A helical surface crowded with charged side chains poses a chemical problem for any binder. Its glutamates and aspartates are comfortable in water, so covering them means supplying new polar partners, while the nonpolar groups between them need a close fit.

Our target is the small subunit of exodeoxyribonuclease 7, from the Bacteroidota/Chlorobiota group, and the binder is a 123-residue nanobody. Every structure and binding verdict here comes from computation, with nothing measured.

Target sequence: MSKKEQKNSFESSLKRLEKIVETLEQGEVSLEDSLSLFEEGIHLSKECLETLNKAELKIKQLTKNLNGKFQLTDFEEQ

Starting nanobody: QVQLVESGGGLVQAGGSLRLSCTASGRTDDIAFMAWFRQAPGKERDRVSAIGASGGATWYHDSVKGRFTISRDNAKNTVYLQMNSLKPEDTAVYYCAAIRSYRFSRPSDYDYWGQGTQVTVSS

A model of the two together, with the target as the first chain:
């Protein structure tokens, strides 16, 4: 998967999740359809969390490198 | 725009199986759900099954639960409907449809339609 496709996938998944939440909040969706939307939202949320976890690991690597140069710039308590 | 092409229909005896395929082409990246509808002669078009674009969500009409399975292959942009234990009541034209909105209940909500494939189940 290309880097551009990976970025587009995260932003697309977040946008889709926002639309799902909006649709559920409107309250005009049957119970069966609401359950299906919720299942789709769970799946999209897992994809988003995986992407955030990868970004977090990169930030921790950058913070570790900065700790080798500047102790006061340490952001370890995130 | 999106083009949908169905295949896999045909004549089968009661108790038999068929697998329908629907391949999507064009601008498919913002499709929210894809669904199978069916229309028997003299009847309205009814939603048979649906699947979310991520593949996390599926939905089945009560009359087909346990007999039909919807699935997707995102690499081929293709959605499948595996139809087992077919009954004469399942005879209809089956349509593939796609929607960009998450209100996916009614035929009028769907943006794109295939031309349909006939399924005939003889008794």

Residues are numbered sequentially along each chain, without an antibody numbering scheme, and replacements are always in the nanobody. In the starting model, its CDR1 loop meets target R16 and L37, CDR2 runs from target E32 to L44, and CDR3 reaches from target R16 to L37. Each variant is built on the best design so far, the incumbent, and compared with it.

## Variant 1: small changes in CDR2

Is binding gained or reduced with G56A+T58S? Prediction: gained.

Position 56 trades a backbone hydrogen bond to target E40 for a methyl group resting on target H43. Position 58 loses its backbone bond to target S36, and neighbouring S54 and A57 shed contacts too. The new packing may outweigh those losses, though the contacts alone hardly explain the gain. Both replacements carry forward.

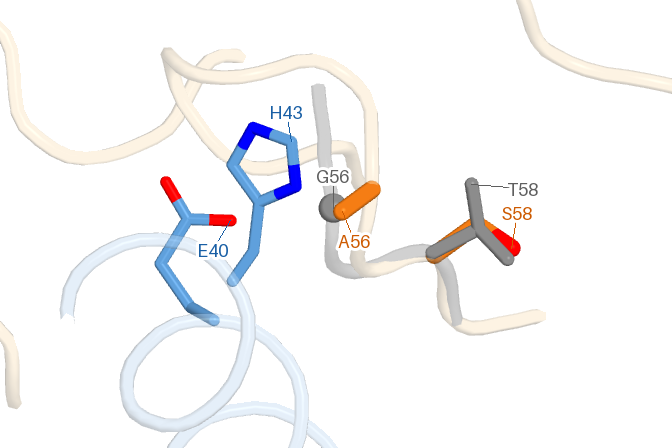
G56A+T58S near target E40 and H43, with old side chains gray, new ones orange and target residues blue. Each close-up shows one of several predicted models, with close polar atoms joined by dashes; the description keeps to bonds found in a majority of the models.

## Variant 2: a lysine and a tyrosine

Would G26K+S54Y hurt the binder's grip on the target? Prediction: yes, severely.

The model no longer places the nanobody with confidence. G26 in CDR1 has no steady contact, but S54 in CDR2 hydrogen-bonds to target E40 and sits against target H43. Tyrosine may be too long for that spot, although the lysine could also contribute.

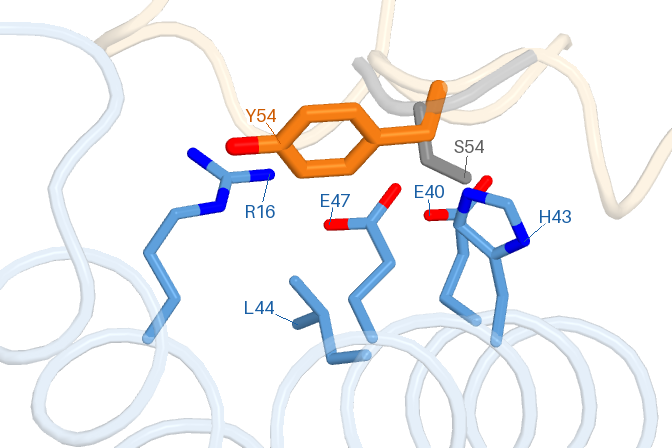
S54Y with target R16, E40, H43, L44 and E47.

## Variant 3: a different ring

Briefly: W59F+S105T and binding? Prediction: greatly impaired.

No reliable pose emerges. In the incumbent, W59 in CDR2 both lies against and hydrogen-bonds to target E32, while S105 in CDR3 only grazes target D33. Phenylalanine lacks tryptophan's NH donor, a possible cost that cannot be separated from the effect of threonine.

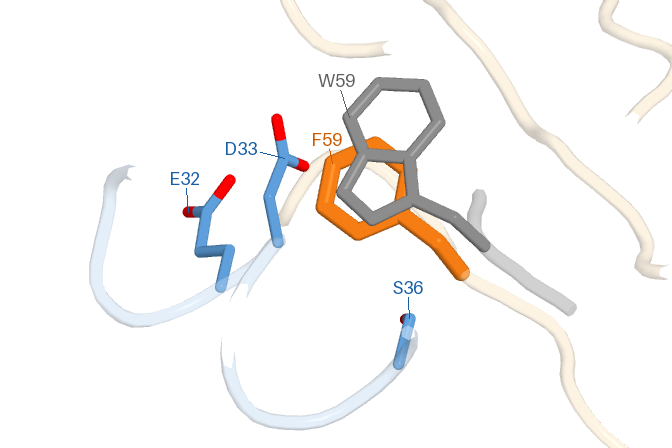
W59F beside target E32, D33 and S36.

## Variant 4: across the three loops

Does D29Q+A57Y+S58R+F104H hold the target more tightly? Prediction: seemingly not; its grip loosens sharply.

The binder's position becomes uncertain. A57 nestles against target S36, E39 and E40, where tyrosine may not fit, and histidine makes F104's contact with target L37 more polar. D29, with its backbone bond to target R16, and the marginal S58 change too, so blame cannot be assigned.

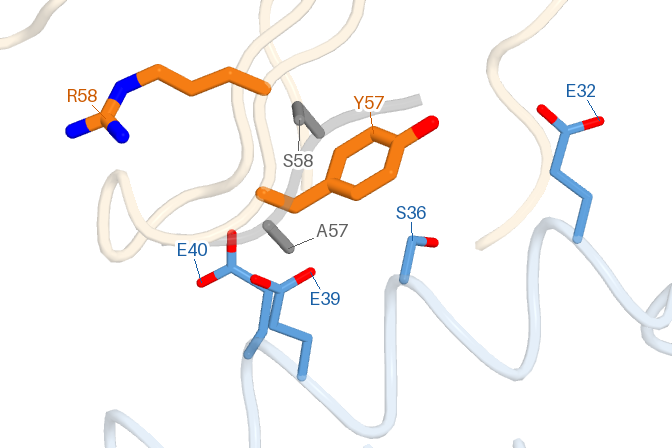
A57Y+S58R with target E32, S36, E39 and E40.

## Variant 5: paired glycines

Compared with the incumbent, does A56G+A57G improve binding? Prediction: no, it declines steeply.

These replacements remove the methyl groups touching target H43 and target S36, E39 and E40, and no convincing complex forms. Together with the binder's G55, they also create a glycine run that may leave CDR2 too flexible.

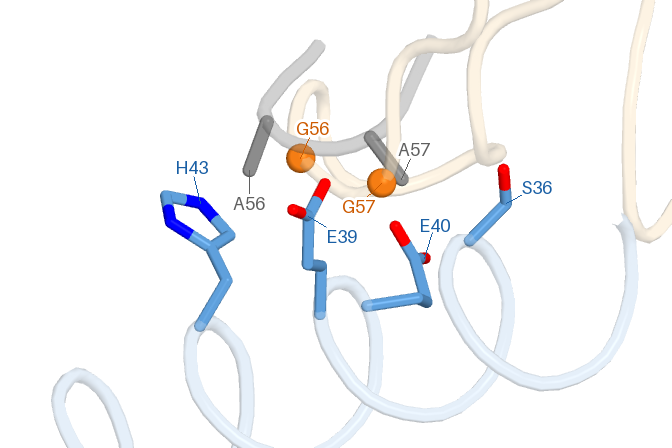
A56G+A57G near target S36, E39, E40 and H43.

## Variant 6: isoleucines in CDR1

Is binding gained or reduced with T28I+F33I? Prediction: much reduced.

T28 has no stable contact, whereas F33 leans on target L37. Isoleucine stays hydrophobic, but its branched shape may be a poor substitute for a flat ring. With the pose unresolved, that remains a guess.

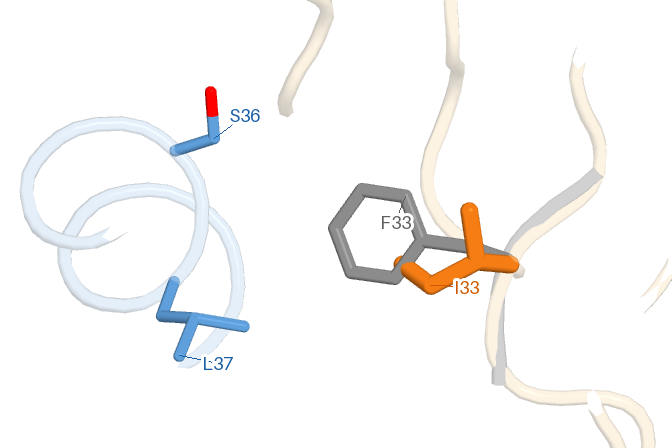
F33I, overlaid on the earlier pose, with target S36 and L37.

## Variant 7: shifting the charge

Would G26D+D29E+A57L+R103Q weaken the grip? Prediction: yes, drastically.

The model cannot settle on an arrangement. Glutamine forfeits R103's salt bridge from CDR3 to target E28, and the added aspartate makes the binder more negative against an acidic surface. Leucine may also crowd A57's place on the helix, while D29E lengthens a residue that meets target R16.

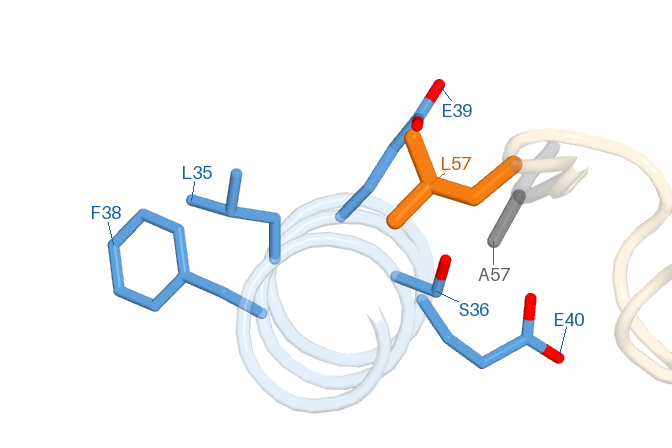
A57L, superimposed on the earlier pose, among target L35, S36, F38, E39 and E40.

## Variant 8: aliphatic side chains

Briefly: T28A+G52I+Y102A+F104L and binding? Prediction: badly impaired.

Y102 in CDR3 hydrogen-bonds to target R16 and spreads over target K19, I20, T23 and L37, while F104 covers target D33 and L37. Removing both rings plausibly explains why no dependable pose remains. T28A and the added bulk at G52, close to target E40, complicate that reading.

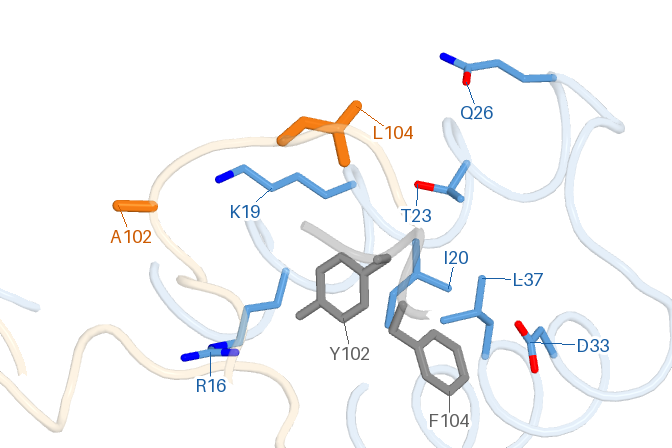
Y102A+F104L, laid onto the earlier pose, with target R16, K19, I20, T23, D33 and L37.

## Variant 9: a glutamate and a serine

Does D29E+Y102S hold on more tightly? Prediction: seemingly not; it holds far less well.

Serine keeps a hydroxyl but has neither tyrosine's reach toward target R16 nor its broad face for target I20 and L37. That likely contributes to the ill-defined complex, although D29E also alters a partner of target R16.

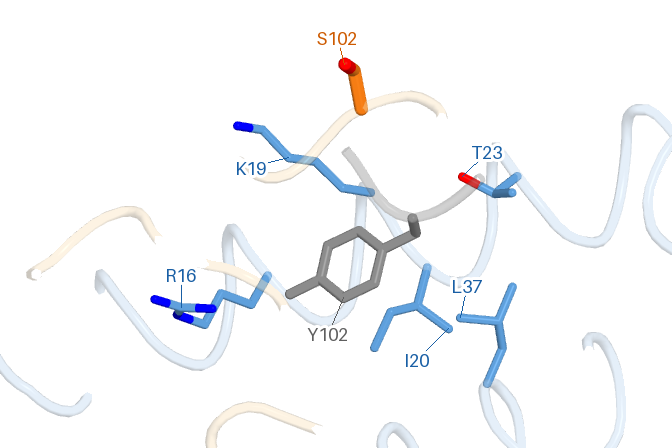
Y102S, overlaid on the earlier pose, with target R16, K19, I20, T23 and L37.

## Variant 10: exchanging aromatics

Does A53P+S58D+W59Y+Y102W bind better than the incumbent? Prediction: no, far worse.

Keeping positions 59 and 102 aromatic does not secure a trustworthy pose here. Both swaps move hydrogen-bond donors, proline constrains a backbone that bonds to target E40, and aspartate brings negative charge near target E39. Any of these could matter.

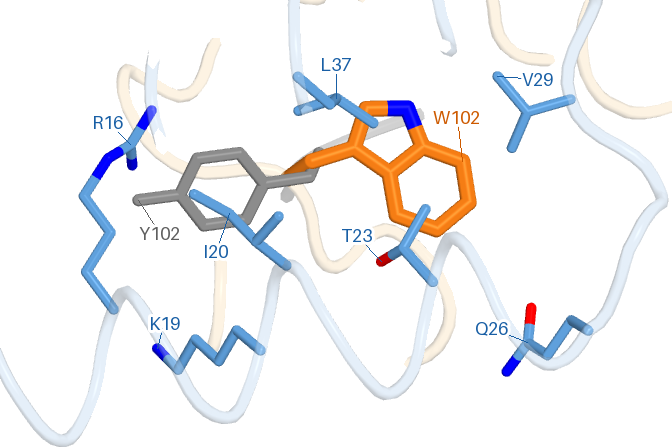
Y102W with target R16, K19, I20, T23 and L37.

## Variant 11: a methyl added, a methyl removed

Is binding gained or reduced with S54T+A57G? Prediction: gained.

Threonine preserves serine's hydrogen bonds to target E40 and extends the packing from target H43 to E40 and L44. G57 gives up alanine's packing but makes a backbone bond to target E40, and S58 gains one to target S36. CDR2 seems to settle more snugly against the helix.

A57G also appears in variant 5, so its effect evidently depends on its neighbours, here T54 and A56. Both replacements join the incumbent.

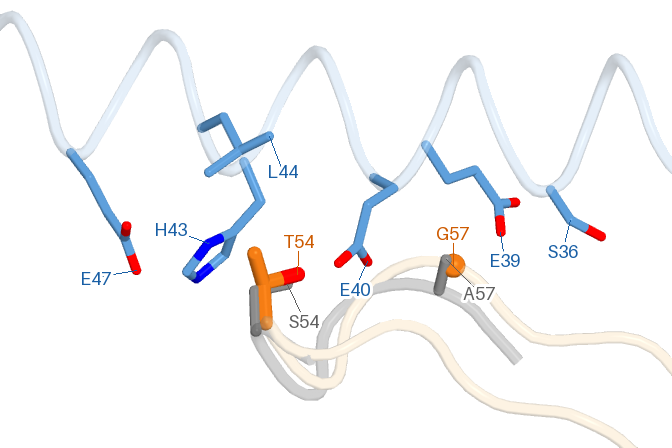
S54T+A57G with target S36, E39, E40, H43 and L44.

## Variant 12: relocating an arginine

Would F33L+G55K+R103L+S105R hurt the grip? Prediction: yes, heavily.

The variant gives up F33's ring on target L37 and R103's salt bridge to target E28. New positive charges at 55 and 105, near target E40 and D33, look attractive on paper, yet no credible pose results. Charge complementarity probably needs the right geometry too.

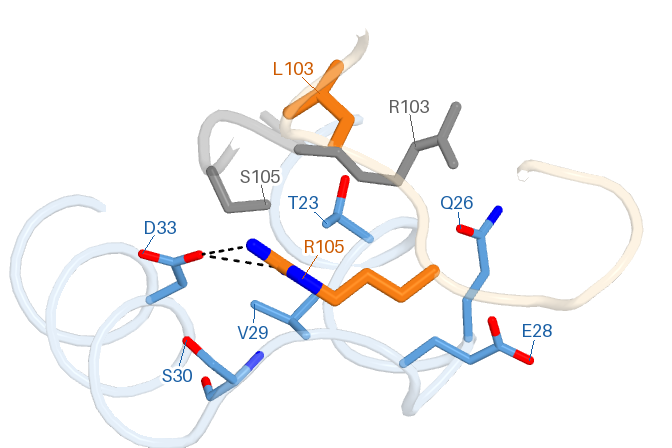
R103L+S105R near target T23, Q26, E28 and D33.

## Variant 13: polar replacements

Briefly: A32S+Y102R and binding? Prediction: strongly impaired.

A32 in CDR1 only brushes target R16 and E40, making Y102 the likelier reason the pose becomes indeterminate. Arginine would replace a ring covering target I20 and L37 with a positive charge beside target R16 and K19.

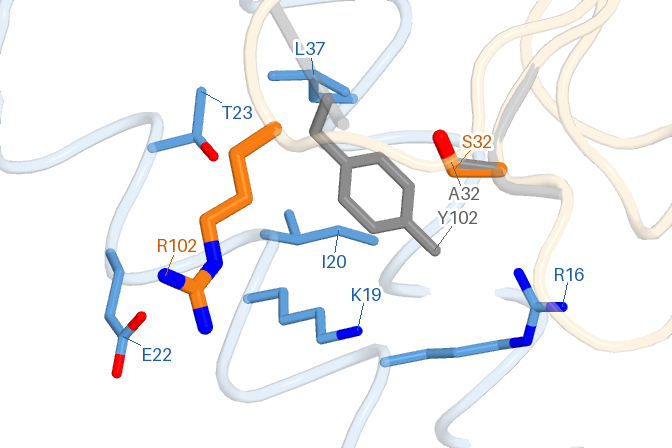
A32S+Y102R, placed on the earlier pose, with target R16, K19, I20, T23 and L37.

## Variant 14: prolines in the loops

Does T54I+A56P+G57E+F104P grip more tightly? Prediction: seemingly not; the grip is much looser.

Isoleucine removes T54's hydroxyl, and E57 puts an acid beside target E40. The prolines restrict the backbone while replacing residues that touch target H43 and L37. The model finds no clear way to dock, and several causes are plausible.

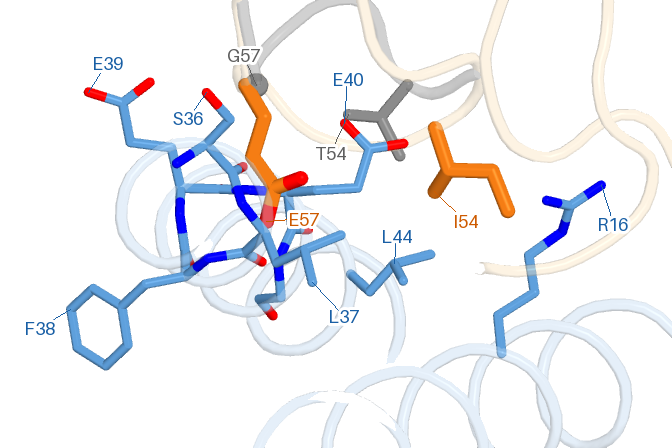
T54I+G57E, set on the earlier pose, near target S36, E39, E40 and L44.

## Variant 15: two smaller side chains

Against the incumbent, does F33V+W59S improve binding? Prediction: no, it declines.

V33 no longer reaches target L37. S59 hydrogen-bonds to target D33 in place of tryptophan's contacts with target E32. The binder's Y60 gains a backbone bond to that glutamate and its D62 is no longer unfavourably close to it, but these changes apparently cannot repay the lost packing.

A pose survives here, unlike in variants 3 and 6, so neither ring is strictly required for docking.

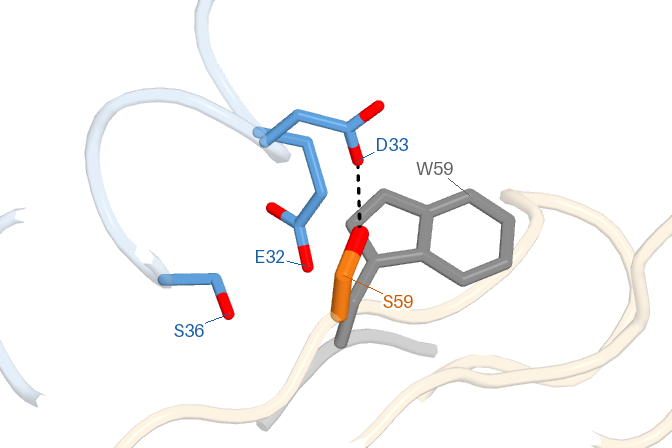
W59S with target E32, D33 and S36.

## Variant 16: around the edges

Is binding gained or reduced with S58I+I99T+S105A+R106S? Prediction: gained.

I58 keeps the backbone bond to target S36, A105 still only skims target D33, and CDR3 positions 99 and 106 make no steady contact before or after. The visible difference is that the binder's F104 now also rests on target S36. A subtle change in loop shape may be responsible, but the contacts single out no replacement. All four carry forward.

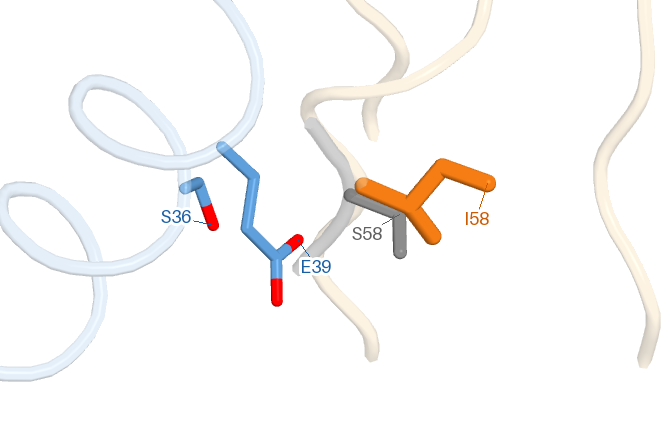
S58I near target S36 and E39.

## Variant 17: longer side chains

Would D30E+A56F hurt the grip? Prediction: yes, it would weaken it.

F56 contacts target E40 as well as H43, while position 30 in CDR1 loses its faint touch on target R16. The binder's A32 gains a backbone bond to target R16, but D29 and I31 lose theirs, and A53 loses its bond to target E40. The extra bulk may shift both loops, buying packing at the expense of hydrogen bonds.

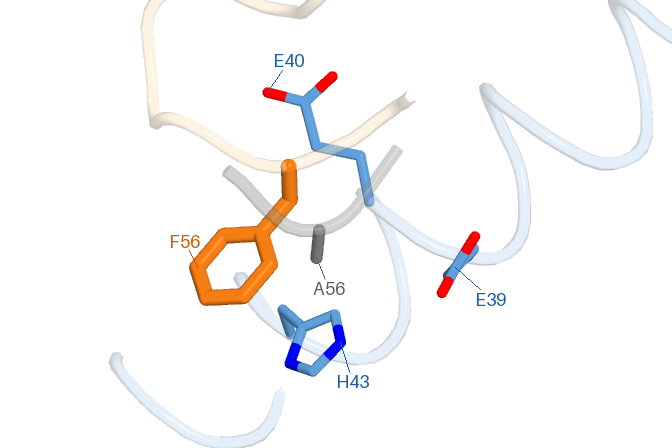
A56F with target E39, E40 and H43.

## What the predictions favor

Variant 16 is the best design, carrying S54T+G56A+A57G+T58I+I99T+S105A+R106S relative to the start. Its predicted binding is far better than the starting nanobody's, with moderate confidence in the modelled interface.

Resulting sequence: QVQLVESGGGLVQAGGSLRLSCTASGRTDDIAFMAWFRQAPGKERDRVSAIGATGAGIWYHDSVKGRFTISRDNAKNTVYLQMNSLKPEDTAVYYCAATRSYRFASPSDYDYWGQGTQVTVSS

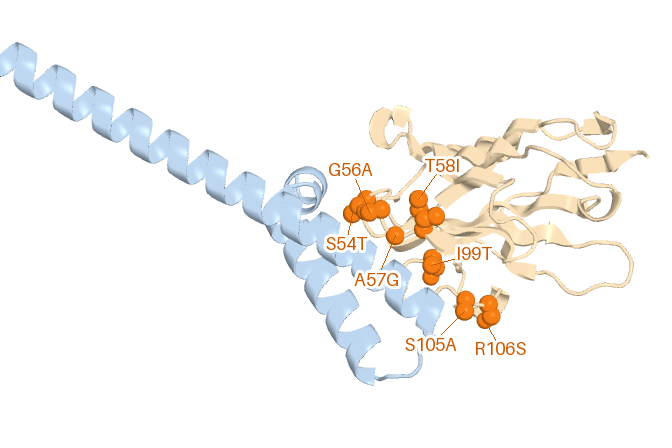
The whole final complex, with the target pale blue, the binder pale orange and side chains that differ from the start as orange spheres.

Along the target helix bearing S36, E40, H43 and L44, the predictions favor a compact CDR2: threonine at 54 for hydrogen bonding and packing, alanine at 56, and glycine at 57 in that company. Backbone bonds do much of the work, including one at 58, which tolerates serine, threonine or isoleucine.

They also favor keeping the binder's aromatics, with F33, Y102 and F104 around target L37 and W59 on target E32. Y102 spans the broadest patch, and every variant replacing it fares far worse. The polar partners worth retaining are R103 for target Q26 and E28, and D29 and I31 for backbone bonds to target R16. Framework R47 and K65 pair with target D33 and E32, though neither is varied here.

The changes to avoid appear to be bulky side chains at 54, 56 or 57, an unbroken glycine run from 55 to 57, prolines in the contact loops and new acids facing the target's own. Because every variant combines replacements, these preferences are inferences from the predictions as a whole.